Engineer: A loop glycine, its backbone open to hydrogen bonding, marks this site on an ABC transporter ATP-binding protein from Bacillota.

The target is: MAFPFLKVEGLSLTLKGEPILKNVSLEAYPGEVVGIVGRNGSGKSMLFKCIAGLVTPQSGEVWVGDFDVVKKRRFPPDFGALIEKPGFIGSLSAYENLKILASIQGKIGRAEIMEALRIVGLEHAARTKVRKFSVGMKQRLGIAQAFMERPKLLLLDEPTSGLDADGVAMLHDLVKRLKAEGVTILLTSHIREDIEALSDRVLQMDRGSLVGSMSRSVIRRSDERRE

The starting nanobody, numbered sequentially along its chain, is: QVQLQESGGGLVQAGSSLRLACAATGSIFSFLLMGWYRQAPGKQRGMVAIIARGGYTYYADSVKGRFTISRDNAKNTVYLQMNSLKPEDTATYYCHALRPFGGIFLSDEYPYWGQGTQVTVSS

The predicted pose of the binder on its target:
């Protein structure tokens, strides 16, 4: 039995008098992919922002390994994220954008950045200014920035949005490889195939609460029927 | 609230130098990027120079070799040394700063802007 790498306990958030997260608790383990489903506005992205230390909840705890995110109010170490639509500096190249992000921790150099670009299919555009990128190319760049530093926890908010079929296949392969390397992964998708193909466990979010889960056996029966 | 305060603008003759400064106040964090953008009448705001917390710098082609950006991380202050000024450099110069987000960019939470300082270069 492993200890959880991510622990969220009793997390609540109210913004402008409206409850956004309501006593949310979850755990996720090394090598586990947890799918989170729910309608737009159910709180999925705000949950990810709280885990990332971008939004401070009114109550509750978030632990990434031994890092107390709520108390420290900082981006946790060994962490990568693609949250909402990625924003890049359009006047800089893809490589320059990633280099700036990598400079925060100083853990990787040119070789690792170029490898991340190759994995997401952007090596040919490494020196191209991001303002020239399509929506799909920006999404691929967002995926690269999320995993390039070899995080132990990875949050992927709608990671296949804007991708063509080759991009979806790349993302699925990447998630499977990172899972096999022991990375803890939370992902959201409104696309059933993404959730079914990738998730070990699925949590349902509704109006700021986690209201249910689908068991591994339910997910596996669904996969077997399709094959 | 975070406020960016520019100083150092003015009217100068072509070939002269100016030094702009921008100090951030009210910030509880060190910015990932600080920099300068400019906007001439009838044009869109464009990047002039930016500097990352790690010291890496980026310049628009039109100012390379003439302008030098630097920063003091402890004071959250960025400077722009502008040498060999040309009439084409006439613009409102805006201080720009980006929050540190631990390896991610979020488009809707990113830039802080100053009020702007006028630089006018007469021929």
């Amino acid at each position: 039995m492993a200890f959880p790498f991510l622990k969220v306990e009793g997390l609540s958030l109210t913004l402008k008098g409206e409850p956004i997260l309501k006593n949310v608790s979850l755990e996720a383990y090394p090598g586990e992919v947890v799918g989170i489903v729910g309608r737009n506005g159910s709180g999925k992205s705000m949950l990810f922002k709280c885990i990332a230390g971008l939004v401070t909840p009114q109550s509750g705890e978030v632990w990434v390994g031994d890092f107390d995110v709520v108390k420290k109010r900082r981006f946790p170490p060994d962490f990568g994220a693609l949250i909402e639509k990625p924003g890049f500096i359009g006047s800089l190249s893809a490589y320059e954008n990633l280099k700036i992000l990598a400079s925060i921790q100083g853990k990787i150099g040119r070789a690792e950045i170029m490898e991340a670009l190759r994995i997401v299919g952007l090596e040919h555009a490494a020196r191209t200014k991001v303002r020239k990128f399509s929506v799909g190319m920006k999404q691929r760049l967002g995926i690269a920035q999320a995993f390039m530093e070899r995080p132990k926890l990875l949050l992927l908010d709608e990671p296949t949005s804007g991708l063509d079929a080759d991009g979806v296949a790349m993302l699925h392969d990447l998630v499977k490889r990172l899972k096999a390397e022991g990375v803890t992964i939370l992902l959201t998708s409104h696309i059933r195939e993404d959730i079914e193909a990738l998730s070990d466990r699925v949590l349902q979010m509704d109006r700021g609460s986690l209201v249910g889960s689908m068991s591994r056996s339910v997910i596996r029966r669904s996969d077997e029927r399709r094959e | 609230q975070v406020q960016l305060q520019e100083s150092g603008g003015g009217l100068v003759q072509a070939g002269s130098s100016l030094r702009l400064a921008c100090a951030a106040t009210g910030s509880i964090f060190s910015f990932l990027l600080m920099g300068w953008y400019r906007q001439a009448p009838g044009k869109q705001r464009g990047m002039v120079a930016i500097i990352a917390r790690g010291g890496y710098t980026y310049y628009a082609d039109s100012v390379k070799g003439r302008f030098t950006i630097s920063r003091d991380n402890a004071k959250n202050t960025v400077y722009l040394q502008m040498n060999s000024l040309k009439p084409e450099d006439t613009a409102t110069y805006y201080c720009h700063a980006l929050r540190p987000f631990g390896g991610i960019f979020l488009s809707d939470e990113y830039p802080y802007w100053g009020q702007g300082t006028q630089v006018t270069v007469s021929s």

Analyst: Every structure and binding outcome here is computed, not measured. Both chains have an I104, so I specify whose it is.

Engineer: In the binder, G54 has no steady partner, while CDR3's I104 rests against target F75, A81 and Q145. Is G54S/I104L an improvement?

Analyst: No, it's predicted to be on par, so the start remains the working design. Serine grazes target S103, and leucine keeps F75 and A81 but loses Q145, apparently a passable hydrophobic substitute.

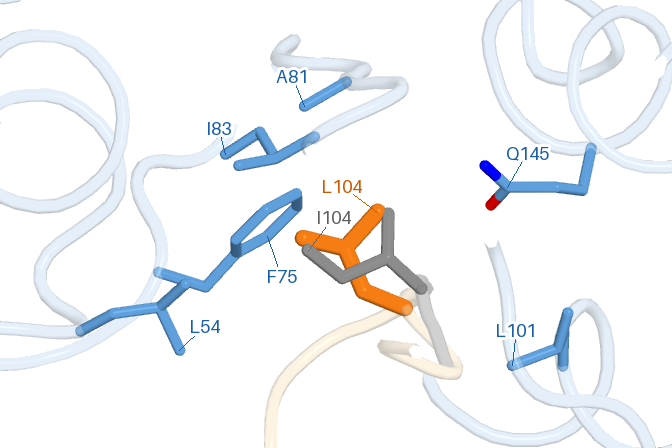
Binder I104L near target F75, A81 and Q145, with the old side chain gray, the new orange and target residues blue. The close-ups each come from a single predicted structure, whose polar contacts are dashed; the description keeps to bonds found in a majority of the models.

Engineer: Binder F101 touches target L54. If we make G54S/F101V, do we lose affinity?

Analyst: No, predicted affinity holds level, and neither swap is adopted. Valine still reaches L54, suggesting that this contact needs no aromatic ring.

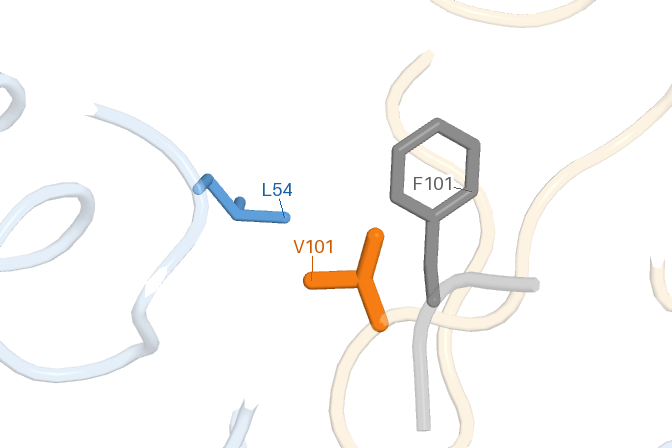
Binder F101V beside target L54.

Engineer: In CDR2, I50 meets target L92, and Y58 covers L92, E96 and I100. Which way would binding move with I50S/Y58E/I104V?

Analyst: Sharply downward, most likely, so we drop them. No reliable bound arrangement emerges. Polar replacements may strip cover from a hydrophobic patch, but no swap can be blamed alone.

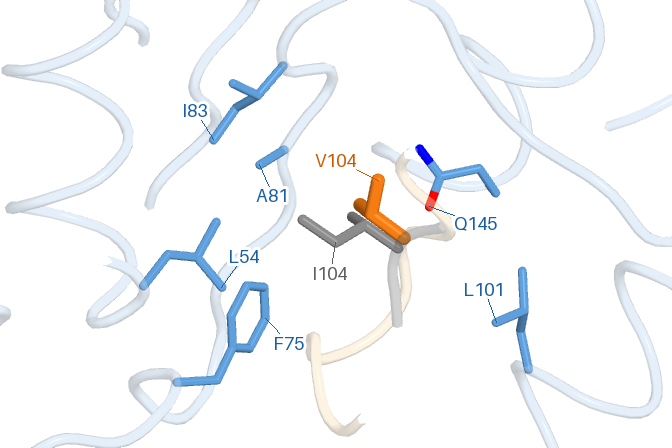
Binder I104V near target F75, A81 and Q145.

Engineer: Binder G103 skims target L101, I104 and Q145. Binder F105 lies among target G87, F88, I89, N97 and L101, sharing a backbone hydrogen bond with that glycine. Does G103T/F105L leave binding intact?

Analyst: Yes, essentially untouched in the prediction, and the working design stands. The pose shifts, with threonine hydrogen-bonding to target Q145 and leucine touching only G87, F88 and L101. Gains may offset losses.

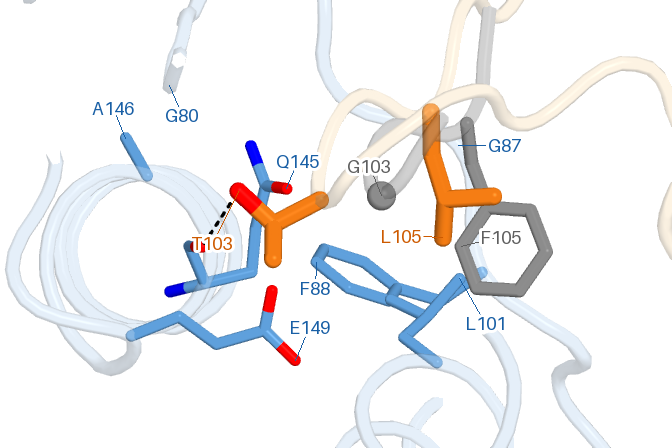
Binder G103T/F105L near target G87, F88, L101 and Q145.

Engineer: Binder Y58 covers target L92, E96 and I100, and binder I104 adjoins target F75. Does Y58F/I104L make the association less stable?

Analyst: No, modelled stability is about the same, so nothing carries forward. Phenylalanine loses target I100, leucine trades Q145 for L54, and binder E109 loses its salt bridge to target K49. Conserved hydrophobic character probably cushions the change.

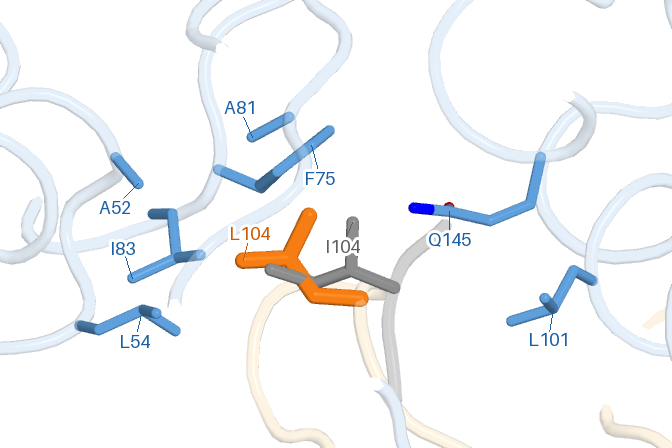
Binder I104L near target L54, F75 and A81.

Engineer: CDR2's Y56 leans on target K99 and S103. Say we introduce Y56L/F101V/G103T. Gain, loss or no real change?

Analyst: A predicted gain, and all three enter the working design. On the target, leucine keeps K99, valine touches L54 and F75, and threonine reaches E149. Only Y56L is newly tried, but the benefit could depend on the combination.

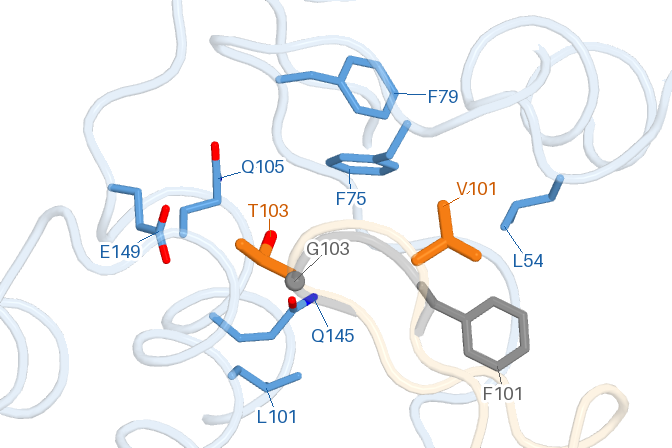
Binder F101V/G103T near target L54, F75 and E149.

Engineer: CDR1's F31 has no steady partner, Y58 lies against target E96, and CDR3's L106 touches target L54. Does F31S/Y58D/L106M improve on the working design?

Analyst: No, it's a large predicted setback and is discarded. The complex has no dependable pose. Again an acid replaces binder Y58, so repulsion from target E96 is plausible, though not isolated.

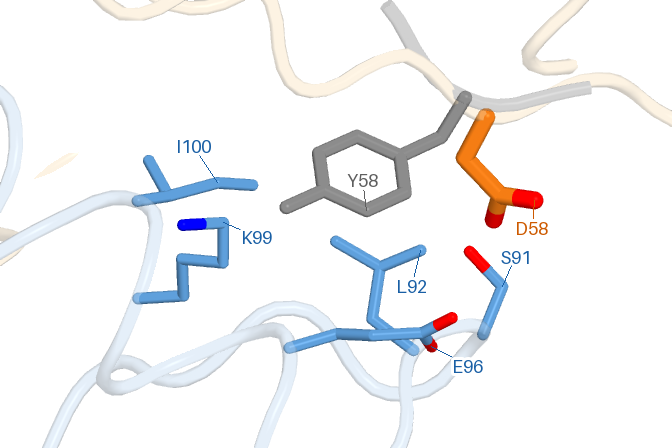
Binder Y58D near target L92, E96 and I100.

Engineer: If we make F31N/Y58F, changing that unpartnered residue and the ring over target L92, do we lose affinity?

Analyst: No, we're predicted to gain it, and both stay. Asparagine finds no partner, while phenylalanine keeps tyrosine's contacts. Binder F105 adds target I89 and I100, and binder S107 hydrogen-bonds to target K85's backbone. CDR3 may sit better, although its T103 leaves target E149.

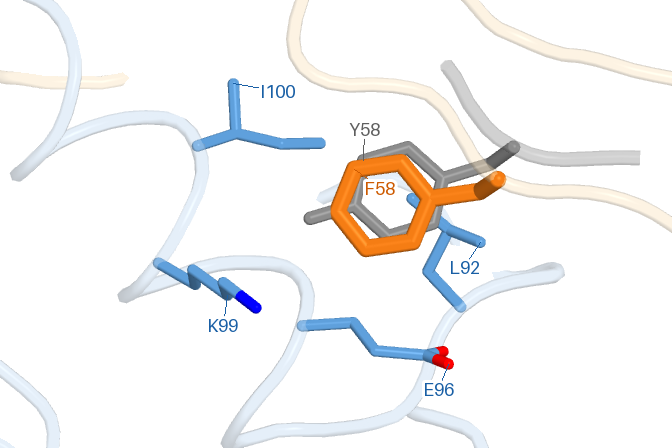
Binder Y58F near target L92, E96 and I100.

Engineer: CDR2's R53 only brushes target I104. Where would binding move with R53S?

Analyst: Probably nowhere, so arginine stays. Serine makes no lasting contact, suggesting that this position contributes little.

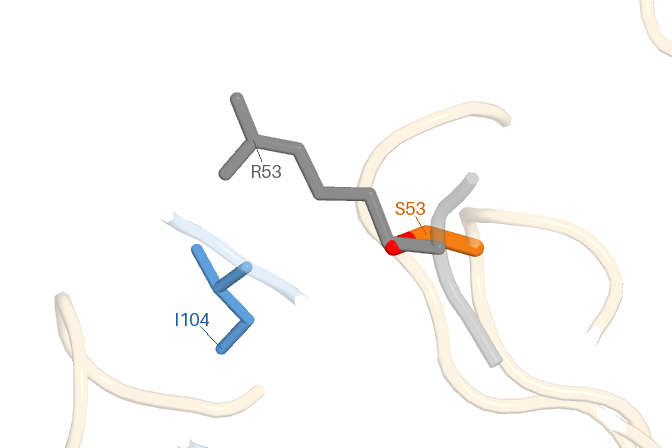
Binder R53S beside target I104.

Engineer: Binder F58 covers target L92, E96 and I100, and CDR3's L98 grazes target I89. Does F58I/L98Y leave binding intact?

Analyst: Yes, predicted binding is essentially unchanged, and neither is kept. Isoleucine holds all three contacts, so a ring seems optional. Tyrosine meets target I89 and hydrogen-bonds to G87's backbone, perhaps offset by lost contacts with F75 and A81.

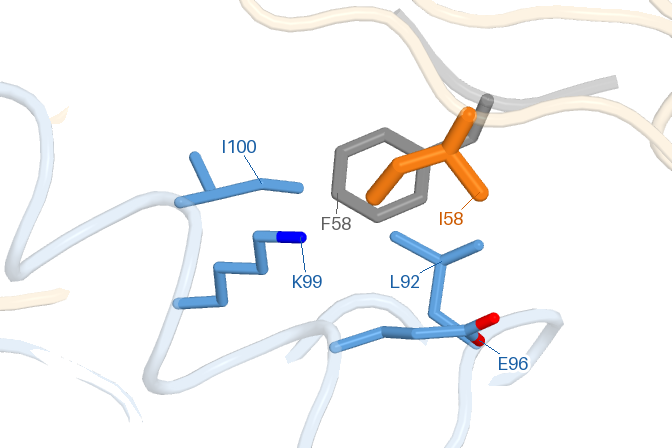
Binder F58I near target L92, E96 and I100.

Engineer: Binder L98 still grazes target I89, and binder P100 rests on target I104. Does L98Q/P100V destabilize the association?

Analyst: No, the computed association becomes more stable, and both carry forward. Valine keeps proline's contact, and glutamine hydrogen-bonds to target G87's backbone, while binder F105 loses backbone bonds to G87 and Q145. The new bond or a loop freed from proline could explain it.

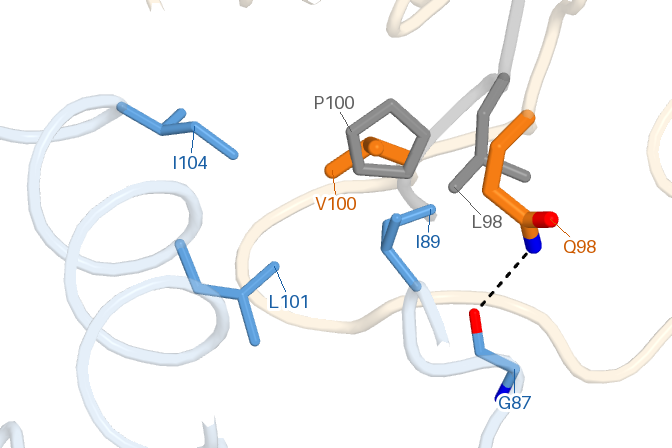
Binder L98Q/P100V near target G87, I89 and I104.

Engineer: Binder I50 touches target L92. Say we put in I50A. Gain, loss or neither?

Analyst: A predicted loss, so isoleucine stays. Alanine seems too short to reach L92. Binder M47 moves from target S91 to L92, apparently without making up the difference.

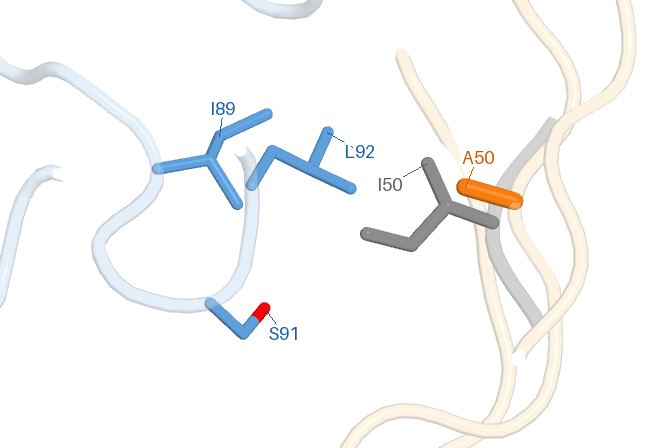
Binder I50A near target I89, S91 and L92.

Engineer: Binder R53 now lacks a partner, F58 spans target L92, E96 and I100, and binder L106 meets target L54. Is R53E/F58L/L106F an improvement?

Analyst: No, it's predicted to be far worse and is set aside. Leucine loses target E96, phenylalanine keeps L54, and glutamate has no steady contact. These small changes don't explain so large a drop.

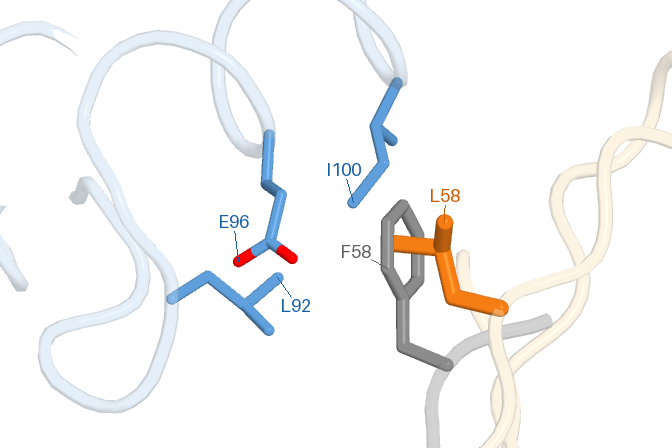
Binder F58L near target L92, E96 and I100.

Engineer: Binder F58 and L106 have those same partners, and S107 bonds to target K85's backbone. Does F58Y/L106A/S107R cost affinity?

Analyst: Yes, predicted affinity falls, so the working design stands. Tyrosine keeps the ring's contacts and arginine forms a salt bridge with target E84, but alanine loses L54. The charge pair may not repay the lost packing and backbone bond.

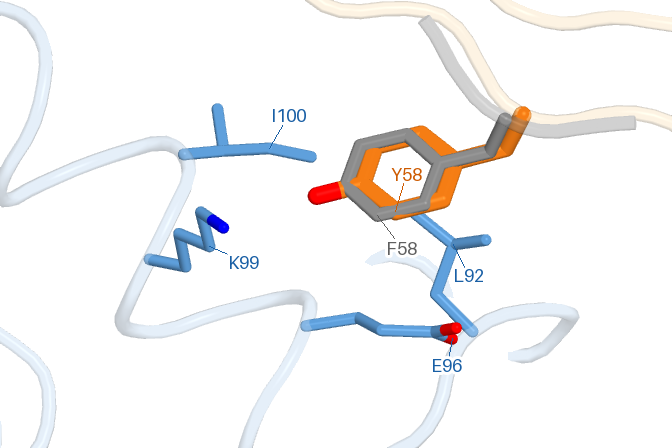
Binder F58Y near target L92, E96 and I100.

Engineer: CDR1's L33 sits against target I89 and I100. Which direction would L33I take binding?

Analyst: Upward, most likely, and we keep it. Isoleucine touches the same pair, so its branching near the backbone may simply fit better. Binder F105 regains its bond to target Q145, while binder Q98 loses its bond to G87, which thus seems dispensable.

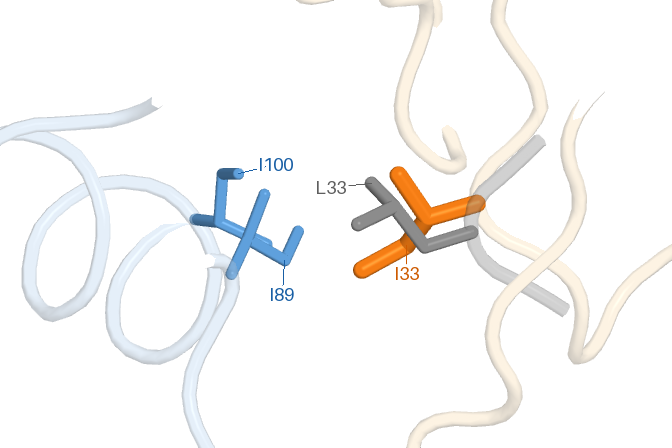
Binder L33I beside target I89 and I100.

Engineer: Binder I104 touches target F75 and Q145, and binder F105 nestles among target G87, F88, I89, N97 and L101. Does I104L/F105L leave binding intact?

Analyst: No, it impairs predicted binding and is dropped. Binder L104 trades target Q145 for A81, and L105 loses I89, N97 and the Q145 bond. Leucine probably underfills the ring's space, though each swap is tolerated in earlier combinations.

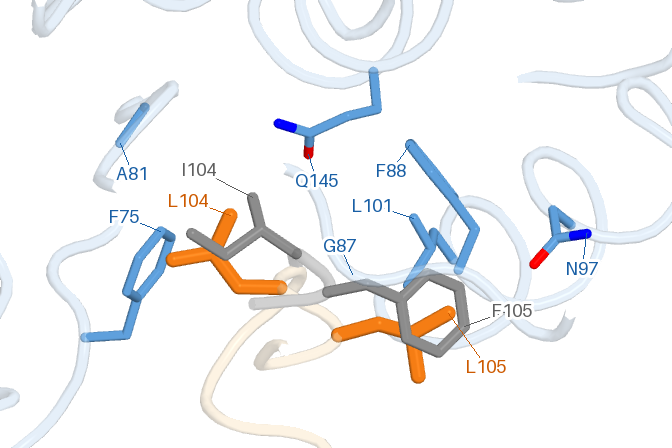
Binder I104L/F105L near target F75, A81, F88 and N97.

Engineer: Which design comes out best?

Analyst: The one carrying F31N/L33I/Y56L/Y58F/L98Q/P100V/F101V/G103T, predicted to bind far better than the start, with a confidently modelled interface.

Its sequence is: QVQLQESGGGLVQAGSSLRLACAATGSIFSNLIMGWYRQAPGKQRGMVAIIARGGLTFYADSVKGRFTISRDNAKNTVYLQMNSLKPEDTATYYCHAQRVVGTIFLSDEYPYWGQGTQVTVSS

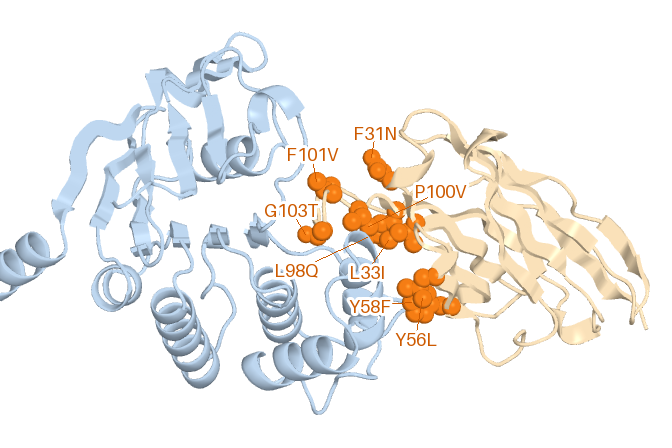
The final complex, with the target pale blue, the binder pale orange and side chains that differ from the start as orange spheres.

Engineer: What does this target want from a binder?

Analyst: The predictions favor hydrophobic cover over target I89, L92 and I100, supplied by binder I33, I50 and F58. The two isoleucines have the clearest support, from single swaps. In CDR3, they favor an aromatic F105 beside target G87 and F88, aliphatic side chains at 101, 104 and 106 against target L54 and F75, and a small polar S107 at target K85's backbone.

They disfavor alanine at binder 50. Less certainly, because the swaps come in groups, they also argue against an acid at 58, alanine at 106 with arginine at 107, leucines at both 104 and 105, and the R53E/F58L/L106F combination.